# Substitutions in a minibinder against a mycobacterial LppP/LprE family lipoprotein

The site on this LppP/LprE family lipoprotein from Mycobacteriaceae consists of strands rich in glycine, threonine and glutamine, bordered by loops containing proline and methionine. A binder must replace the water around these polar groups while covering scattered nonpolar patches. All structures and binding effects described here are computed, and none has been measured.

Target sequence: MRSFGYTSAFVLLSASALLAAGCGWSPKGPDPVPQADKCAPADGPAQNVVTAAIYALPAPPSGKWTQMGSGHTANCALYWVQVGQNNSTPDSLQQVVFFNKNTMIGTPTPNARPYITVTASAPDTATVQYQWQQGKDQPGMPTGIGSVRFTVDGGALKALDPIPGP

Starting minibinder, 80 residues: MKTYYINRNTEFIIEDGKLKALITFADGAKVEYNAEIVKEADDYVDVRLTSLDGSQTSVYRAMLDKDDKYPGAIPLKDYR

Backbone model:
């Protein structure tokens, strides 16, 4: 049994209840919007480079890769896209592709894996979190979890931790 | 009370009346995101997470965790 005091619990039974609580002077007012991205388009890869890199990945079991998310570090040096397939299940395969400037610089692992999240965890670092099934885990309910940090070093992708996993 | 869940290292919180997500990674890094509910259904919500500096956006399906099963993360294509 573990509890970090950060349990996943939050009062959400009706998101409308949250919205209704604010409906007077309401959260729709001058709520802050996300800050505009300070990286210029030329700091990261061009769209055709991203498209070519996704196409060059080993094909998924069926269909084609679809971009699910993207991000970059605050220092504008490490960019990524996350790919998967539409209508996938929690255990469906995904991949992450990293770029520096207009160059694809690698993937965290040679083969796609399920249960990936990626975040900009420091100004120059992205963290890739993997989950995996272990023991008697049912599909979609992985109890394994671990992270690996990535940065750019000399224009190349550098892992700062061992690749986690089974 | 029902709890919606992306993975066991993600916490949804209310901060100054606004929905946020706090993600904790195994290396101790913590990152806070703005969270916007973009779809509601009986057994899940789809949530757009946007980093505070605008560098990252992702959409996840946060599953209703009826049985403390802690479903794994489900990324989605952004609805716009």
């Amino acid at each position: 049994m573990r509890s970090f005091g950060y349990t996943s619990a939050f009062v959400l039974l009706s998101a409308s209840a949250l919205l209704a609580a604010g409906c007077g002077w309401s959260p729709k007012g001058p709520d802050p919007v996300p800050q505009a991205d300070k990286c210029a388009p030329a700091d990261g890869p061009a769209q055709n480079v991203v498209t070519a890199a996704i196409y060059a990945l080993p094909a998924p079991p069926s269909g084609k890769w679809t971009q699910m998310g993207s991000g970059h570090t605050a220092n504008c040096a490490l960019y990524w896209v996350q790919v998967g397939q539409n209508n996938s299940t929690p255990d469906s395969l995904q991949q992450v592709v990293f770029f520096n400037k207009n160059t694809m610089i690698g993937t965290p692992t040679p083969n796609a894996r399920p249960y990936i999240t990626v975040t900009a965890s420091a100004p120059d670092t992205a963290t890739v979190q993997y989950q995996w099934q272990q023991g008697k885990d049912q599909p979609g309910m992985p109890t394994g979890i671990g992270s690996v940090r990535f940065t750019v070093d000399g224009g190349a992708l550098k892992a700062l931790d061992p690749i986690p996993g089974p | 009370m029902k709890t919606y869940y992306i993975n066991r290292n993600t916490e949804f919180i209310i901060e100054d009346g606004k929905l946020k997500a706090l993600i904790t990674f195994a290396d101790g890094a913590k990152v806070e995101y703005n969270a916007e509910i973009v779809k509601e259904a009986d057994d899940y919500v789809d949530v757009r997470l946007t980093s505070l500096d605008g560098s990252q956006t992702s959409v996840y399906r946060a599953m209703l965790d009826k049985d403390d099963k802690y479903p794994g993360a489900i990324p989605l294509k952004d609805y716009r």

Each mutant is compared with the reference, the best design up to that point, and its substitutions carry forward only if it becomes the new reference. Target residues are always labelled as such; all others belong to the binder.

1. N34Y/D53T changes a strand residue that grazes target P34 and a loop residue lying loosely against target Q35, A36, D37 and A74. Predicted affinity is far lower. The mutant cannot be placed reliably on the target, so no contacts are available to explain the loss.

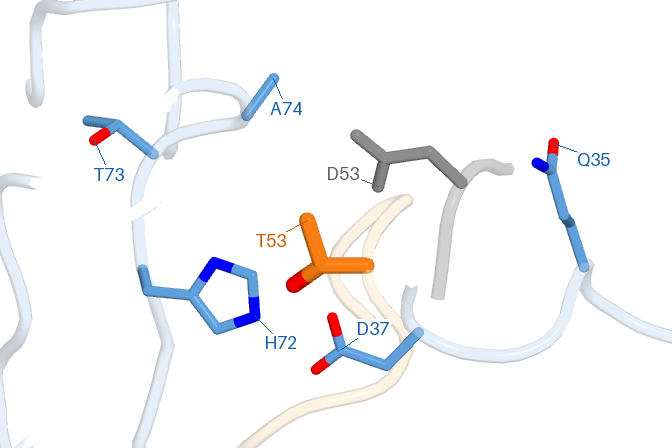
D53T laid onto the reference pose, with the old side chain gray, the new one orange, and target Q35, D37, H72, T73 and A74 blue. The close-ups each come from a single predicted structure, whose polar contacts are dashed; the text follows the consensus of the predictions, so the two can differ.

2. In T3I/T50Y/P71V, the original T3 rests on target A9, T50 has no lasting contact, and P71 brushes target G140 and M141. This mutant is expected to be a much weaker binder. No dependable arrangement of the complex emerges. Removing proline may loosen its loop, but the cause is unresolved.

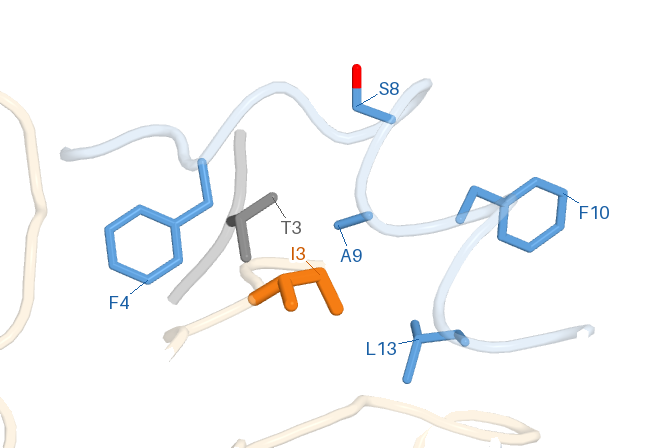
T3I with target F4, S8, A9, F10 and L13.

3. S58F/P71E replaces a strand serine in marginal contact with target G69, along with the proline near target G140 and M141. The pair is predicted to destabilize the complex severely. The binder's placement is uncertain, so crowding by the phenyl ring and loss of proline rigidity remain conjectures.

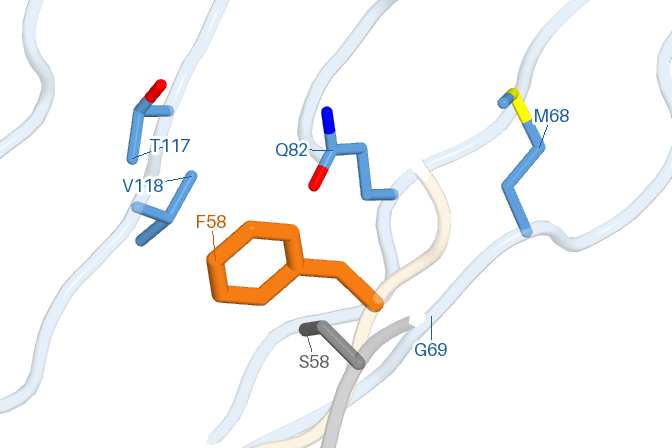
S58F with target M68, G69, Q82, T117 and V118.

4. Y4F/V31A/L52Q alters Y4, which lies against target F10 and L12, and two peripheral residues: V31 near target T119, A120 and S121, and L52 near target P34 and Q35. Predicted affinity is about the same, and the reference stands. The binder shifts and none of the new side chains holds a contact, suggesting that the old contacts contribute little here or are compensated by the shift.

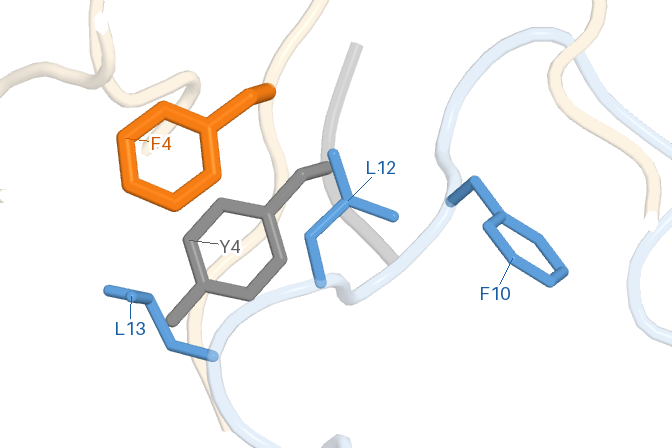
Y4F with target F10, L12 and L13.

5. I37E/D53W/G72L removes an isoleucine resting on target L12, the aspartate skirting target Q35 to D37 and A74, and a glycine close to target P90 and Q131. A far weaker binder is expected. No reliable bound structure is obtained, leaving the effects of added charge and added bulk inseparable.

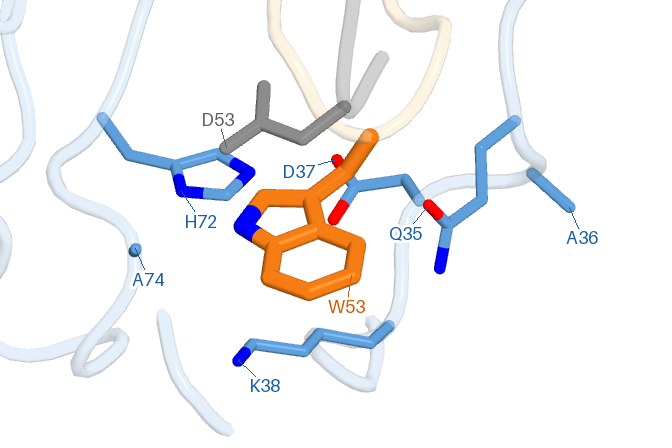
D53W laid onto the reference pose, with target Q35, A36, D37, K38, H72 and A74.

6. T24S/Y60Q/A73S changes residues with only glancing contacts: T24 with target Q129, Y60 with target Q82 and I116 to V118, and A73 with target P90. The set is predicted to stabilize the complex greatly, and this mutant becomes the reference. The binder shifts, the S24 backbone hydrogen-bonds to target Q129, N9 bonds to target Q131, and V59 pairs its backbone with that of target M68. Q60 only grazes target M68, and S73 holds no contact. Smaller side chains at 24 and 60 may let the strands settle closer to the target, although no substitution is isolated.

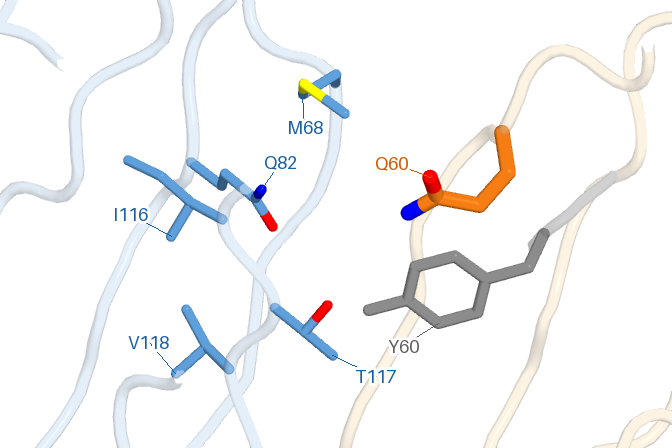
Y60Q with target M68, Q82, I116, T117 and V118.

7. In I6Q/E15W/F25Y, the original I6 brushes target G140, E15 has no persistent partner, and F25 covers target T117, T119, T127 and Q129. Predicted affinity is much lower. The binder adopts a different orientation, with Q6 unengaged and W15 against target P27 and G29. Y25 hydrogen-bonds to target T119 and contacts target S121 and T127. These new interactions apparently fail to compensate for the lost arrangement.

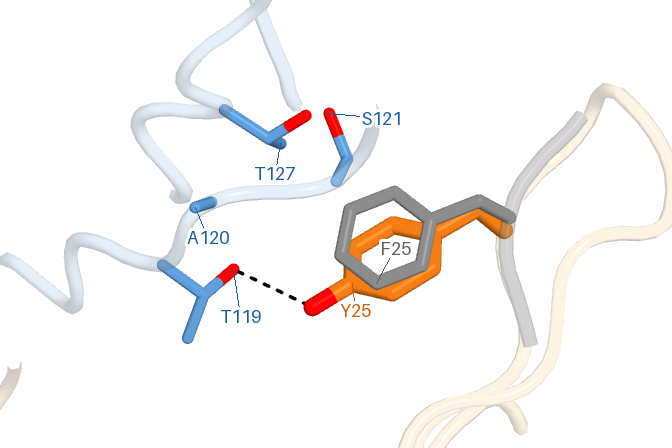
F25Y, with the old binder laid onto the new pose, beside target T119, A120, S121 and T127.

8. R8A/F25Y combines the same change to the ring over target T117, T119, T127 and Q129 with truncation of R8, which leans on target M141 and T143. The pair is predicted to destabilize the complex. A8 meets target P142, and Y25 again bonds to target T119. As the binder shifts, N7 and N9 gain hydrogen bonds to target T117, but those from N9 to target Q131, Y33 to target T119 and S55 to target H72 disappear. The added hydroxyl may compete with Y33, though R8A could also contribute.

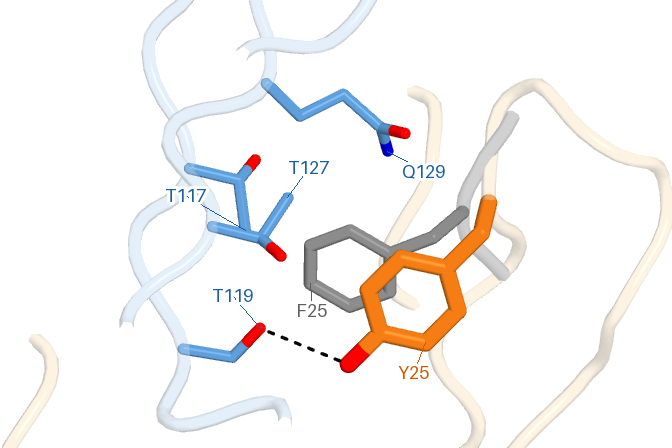
F25Y with target T117, T119, T127 and Q129.

9. R8D/F25S reverses the charge beside target M141 and T143 and removes the ring from the target's threonine patch. The mutant is expected to be a weaker binder. D8 holds no contact, and S25 scarcely reaches target Q129. In the shifted complex V31 meets target T119, but Y33 loses its bond there and I23 leaves target T117. Serine is probably too small to cover the threonine methyl groups.

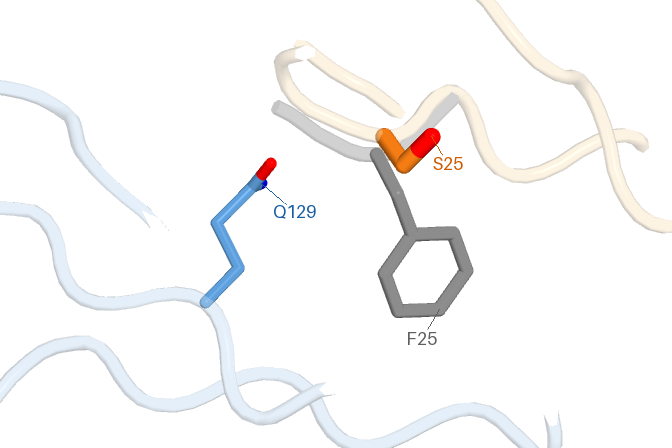
F25S, with the old binder laid onto the new pose, beside target Q129.

10. S58D/R61A replaces residues in light contact, S58 with target M68 and G69 and R61 with target S88. Predicted affinity is lower. D58 grazes target M68, G69, Q82 and T117, while A61 grazes target P90. These contacts do not explain the loss, although a carboxylate without a positive partner may be costly to desolvate.

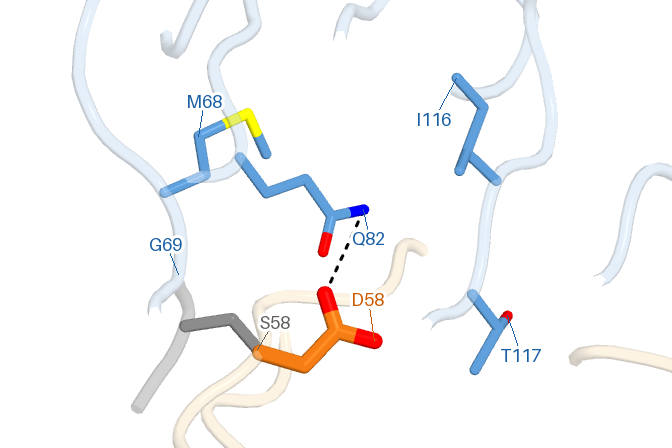
S58D with target M68, G69, Q82, I116 and T117.

11. S24A/V59I alters residues that hydrogen-bond through their main chains, S24 to target Q129 and V59 to target M68. The substitutions are predicted to destabilize the complex. A24 keeps its bond, but I59 pairs with target S70 instead. Despite new bonds from N7 and Q60, F25 leaves target T117, and Y33 and S55 lose their bonds to target T119 and H72. The strand appears to slip out of register, perhaps to accommodate isoleucine.

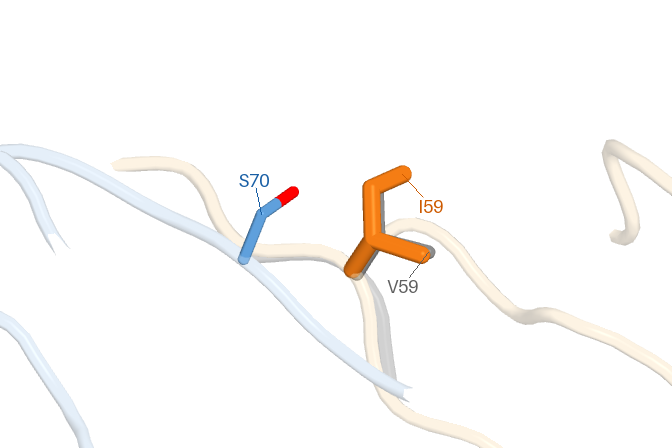
V59I, with the old binder laid onto the new pose, beside target S70.

12. M63F/G72K changes a methionine resting on target P90 and a glycine with no lasting contact. Predicted affinity is essentially unchanged, and the reference is kept. F63 spreads over target S88, T89 and P90, K72 stays unengaged, and Y5 gains a hydrogen bond to the backbone of target G140. The loop around target P90 seems to accept either nonpolar side chain, with no evident reward for wider coverage.

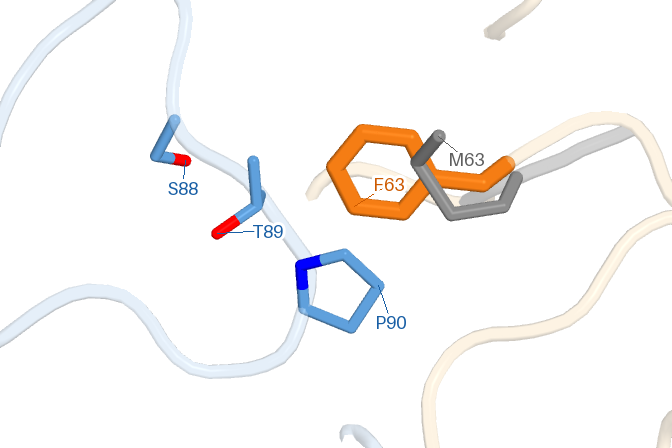
M63F with target S88, T89 and P90.

13. F25I/A26L replaces the ring over target T117, T119, T127 and Q129, together with an alanine that sits against target I145 and G146 and bonds through its backbone to target Q129. A much weaker binder is expected. In a different binding orientation, I25 only skims target Q129 and I145. L26 retains the backbone bond and the contact with target I145 but leaves target G146. Branched side chains probably fit this surface less well than a flat ring beside a methyl group.

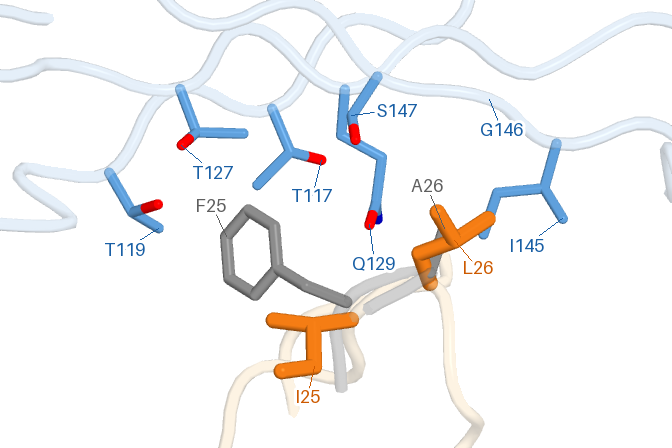
F25I/A26L with target T117, T119, T127, Q129, I145, G146 and S147.

14. N9E/I74S changes two loop residues: N9 hydrogen-bonds to target Q131, and I74 has no persistent contact. Predicted affinity is higher, and the mutant becomes the reference. E9 keeps the bond to target Q131 and also lies against target I145, while S74 remains unengaged. Glutamate's extra methylene plausibly lets it serve both partners, but a contribution from I74S cannot be excluded.

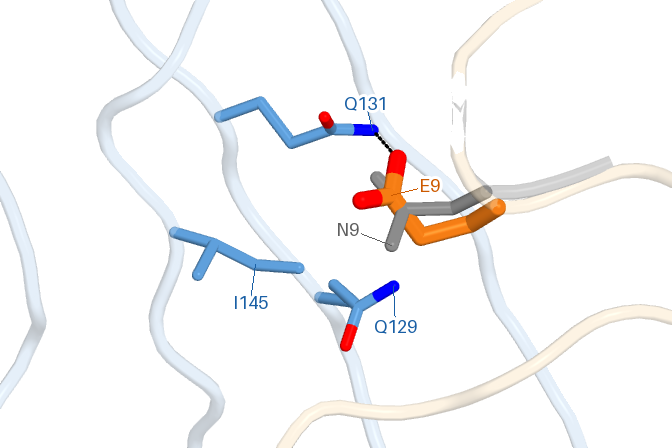
N9E with target Q129, Q131 and I145.

15. E9Y/V59M replaces the glutamate engaging target Q131 and I145 and the valine paired with the backbone of target M68. The mutant is expected to bind about equally well and is not carried forward. Y9 rests on target Q131 and I145 without the hydrogen bond, M59 preserves the strand pairing, and R8 gains a bond to the backbone of target P142. Ring packing or the new bond may offset the lost one, and flexible methionine appears tolerable at 59.

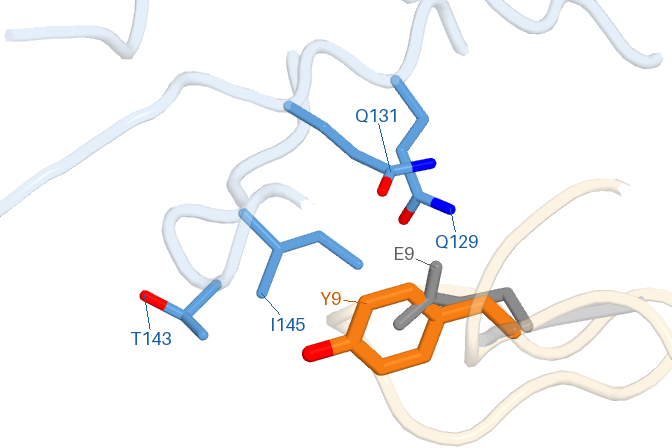
E9Y with target Q129, Q131, T143 and I145.

16. In F25S/S55R/Q56L, the original F25 covers target T117, T119 and Q129, and S55 pairs with the backbone of target H72. Q56 nestles among target G71, W80, T119 and A120, hydrogen-bonding to the last two. The set is predicted to destabilize the complex strongly. The binder shifts, S25 loses contact, and Y33 releases target T119. L56 touches target W80 and A120 but cannot reproduce the amide's bonds. R55 keeps the pairing, adds a bond to the target H72 backbone and reaches target D37, T73 and A74, apparently too little to balance the losses.

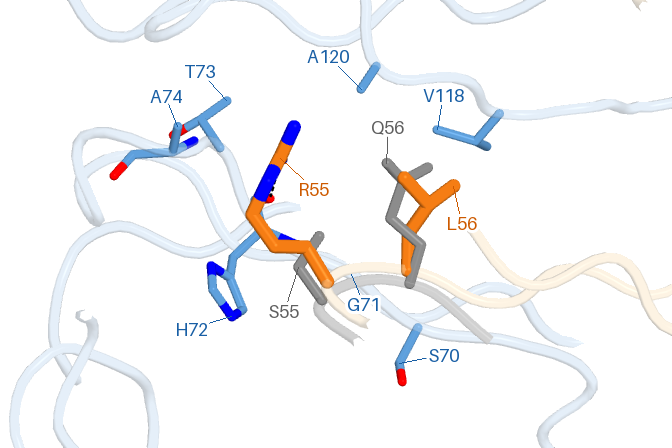
S55R/Q56L with target S70, G71, H72, T73, A74, V118 and A120.

17. N7L/V59I changes a loop asparagine at the edge of target Q131 and the valine paired with target M68. Predicted affinity is far lower. L7 settles on target P90 as the binder moves, while M63 leaves that proline. I59 loses the backbone pairing, and R61 loses its bond to the backbone of target S88. Leucine may draw the binder toward a competing contact, and isoleucine again accompanies disturbed strand pairing.

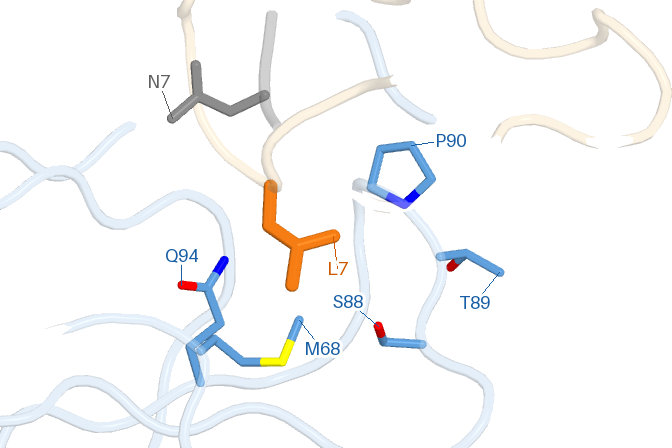
N7L, with the old binder laid onto the new pose, beside target M68, S88, T89, P90 and Q94.

18. F25S/A26S/R61Q alters the ring on target T117, T119 and Q129, the alanine engaging target Q129, I145 and G146, and the arginine bonded to the backbone of target S88. The mutant is expected to be a weaker binder. Q61 keeps that bond and adds contact with target T89 and P90, but S25 merely brushes target S121, and S26 target S147 and R149. In the shifted complex, the I6 backbone replaces E9 in bonding to target Q131, while I23 leaves target T117 and Y33 loses its bond to target T119. Reduced nonpolar coverage at 25 and 26 is the likeliest cause.

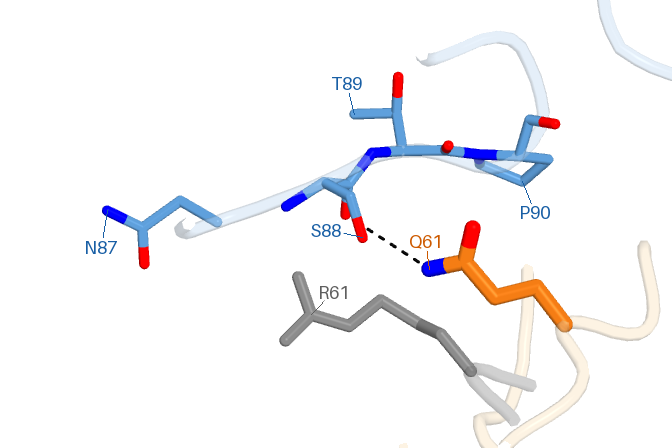
R61Q with target N87, S88, T89 and P90.

The best design overall is mutant 14, which carries N9E/T24S/Y60Q/A73S/I74S. Its predicted affinity is far higher than that of the starting design, and its interface is modelled with confidence.

Final sequence: MKTYYINRETEFIIEDGKLKALISFADGAKVEYNAEIVKEADDYVDVRLTSLDGSQTSVQRAMLDKDDKYPGSSPLKDYR

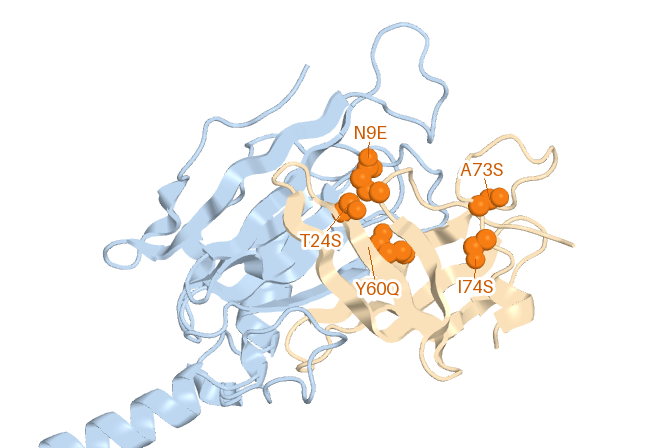
The final complex, with the target pale blue, the binder pale orange and side chains that differ from the start as orange spheres.

The predictions favor a binder that lays its backbone against the target. D53, S55, T57 and V59 pair with the main chain of target D37, H72, S70 and M68, respectively, and the backbones of S24 and A26 bond to target Q129. The large predicted gain accompanies smaller polar residues at 24 and 60, introduced together with A73S.

Among side chains, the models favor phenylalanine at 25 over target T117, T119 and Q129, flanked by nonpolar I23 and a small alanine at 26. Hydrogen-bonding side chains suit positions 33 and 56, where tyrosine and glutamine engage target T119. Position 9 suits a residue long enough to reach both target Q131 and I145, such as glutamate or tyrosine. At the rim, polar R61 bonds to target S88, methionine or phenylalanine at 63 covers target P90, and aromatic Y5 and Y70 rest on target M141.

The predictions disfavor mutants with tyrosine, serine or isoleucine at 25, isoleucine at 59, aspartate at 58, or leucine at 7, 26 or 56, although each of these appears only alongside other substitutions. Extra peripheral contacts are not expected to help when they come at the cost of strand pairing or coverage of the target's threonine patch.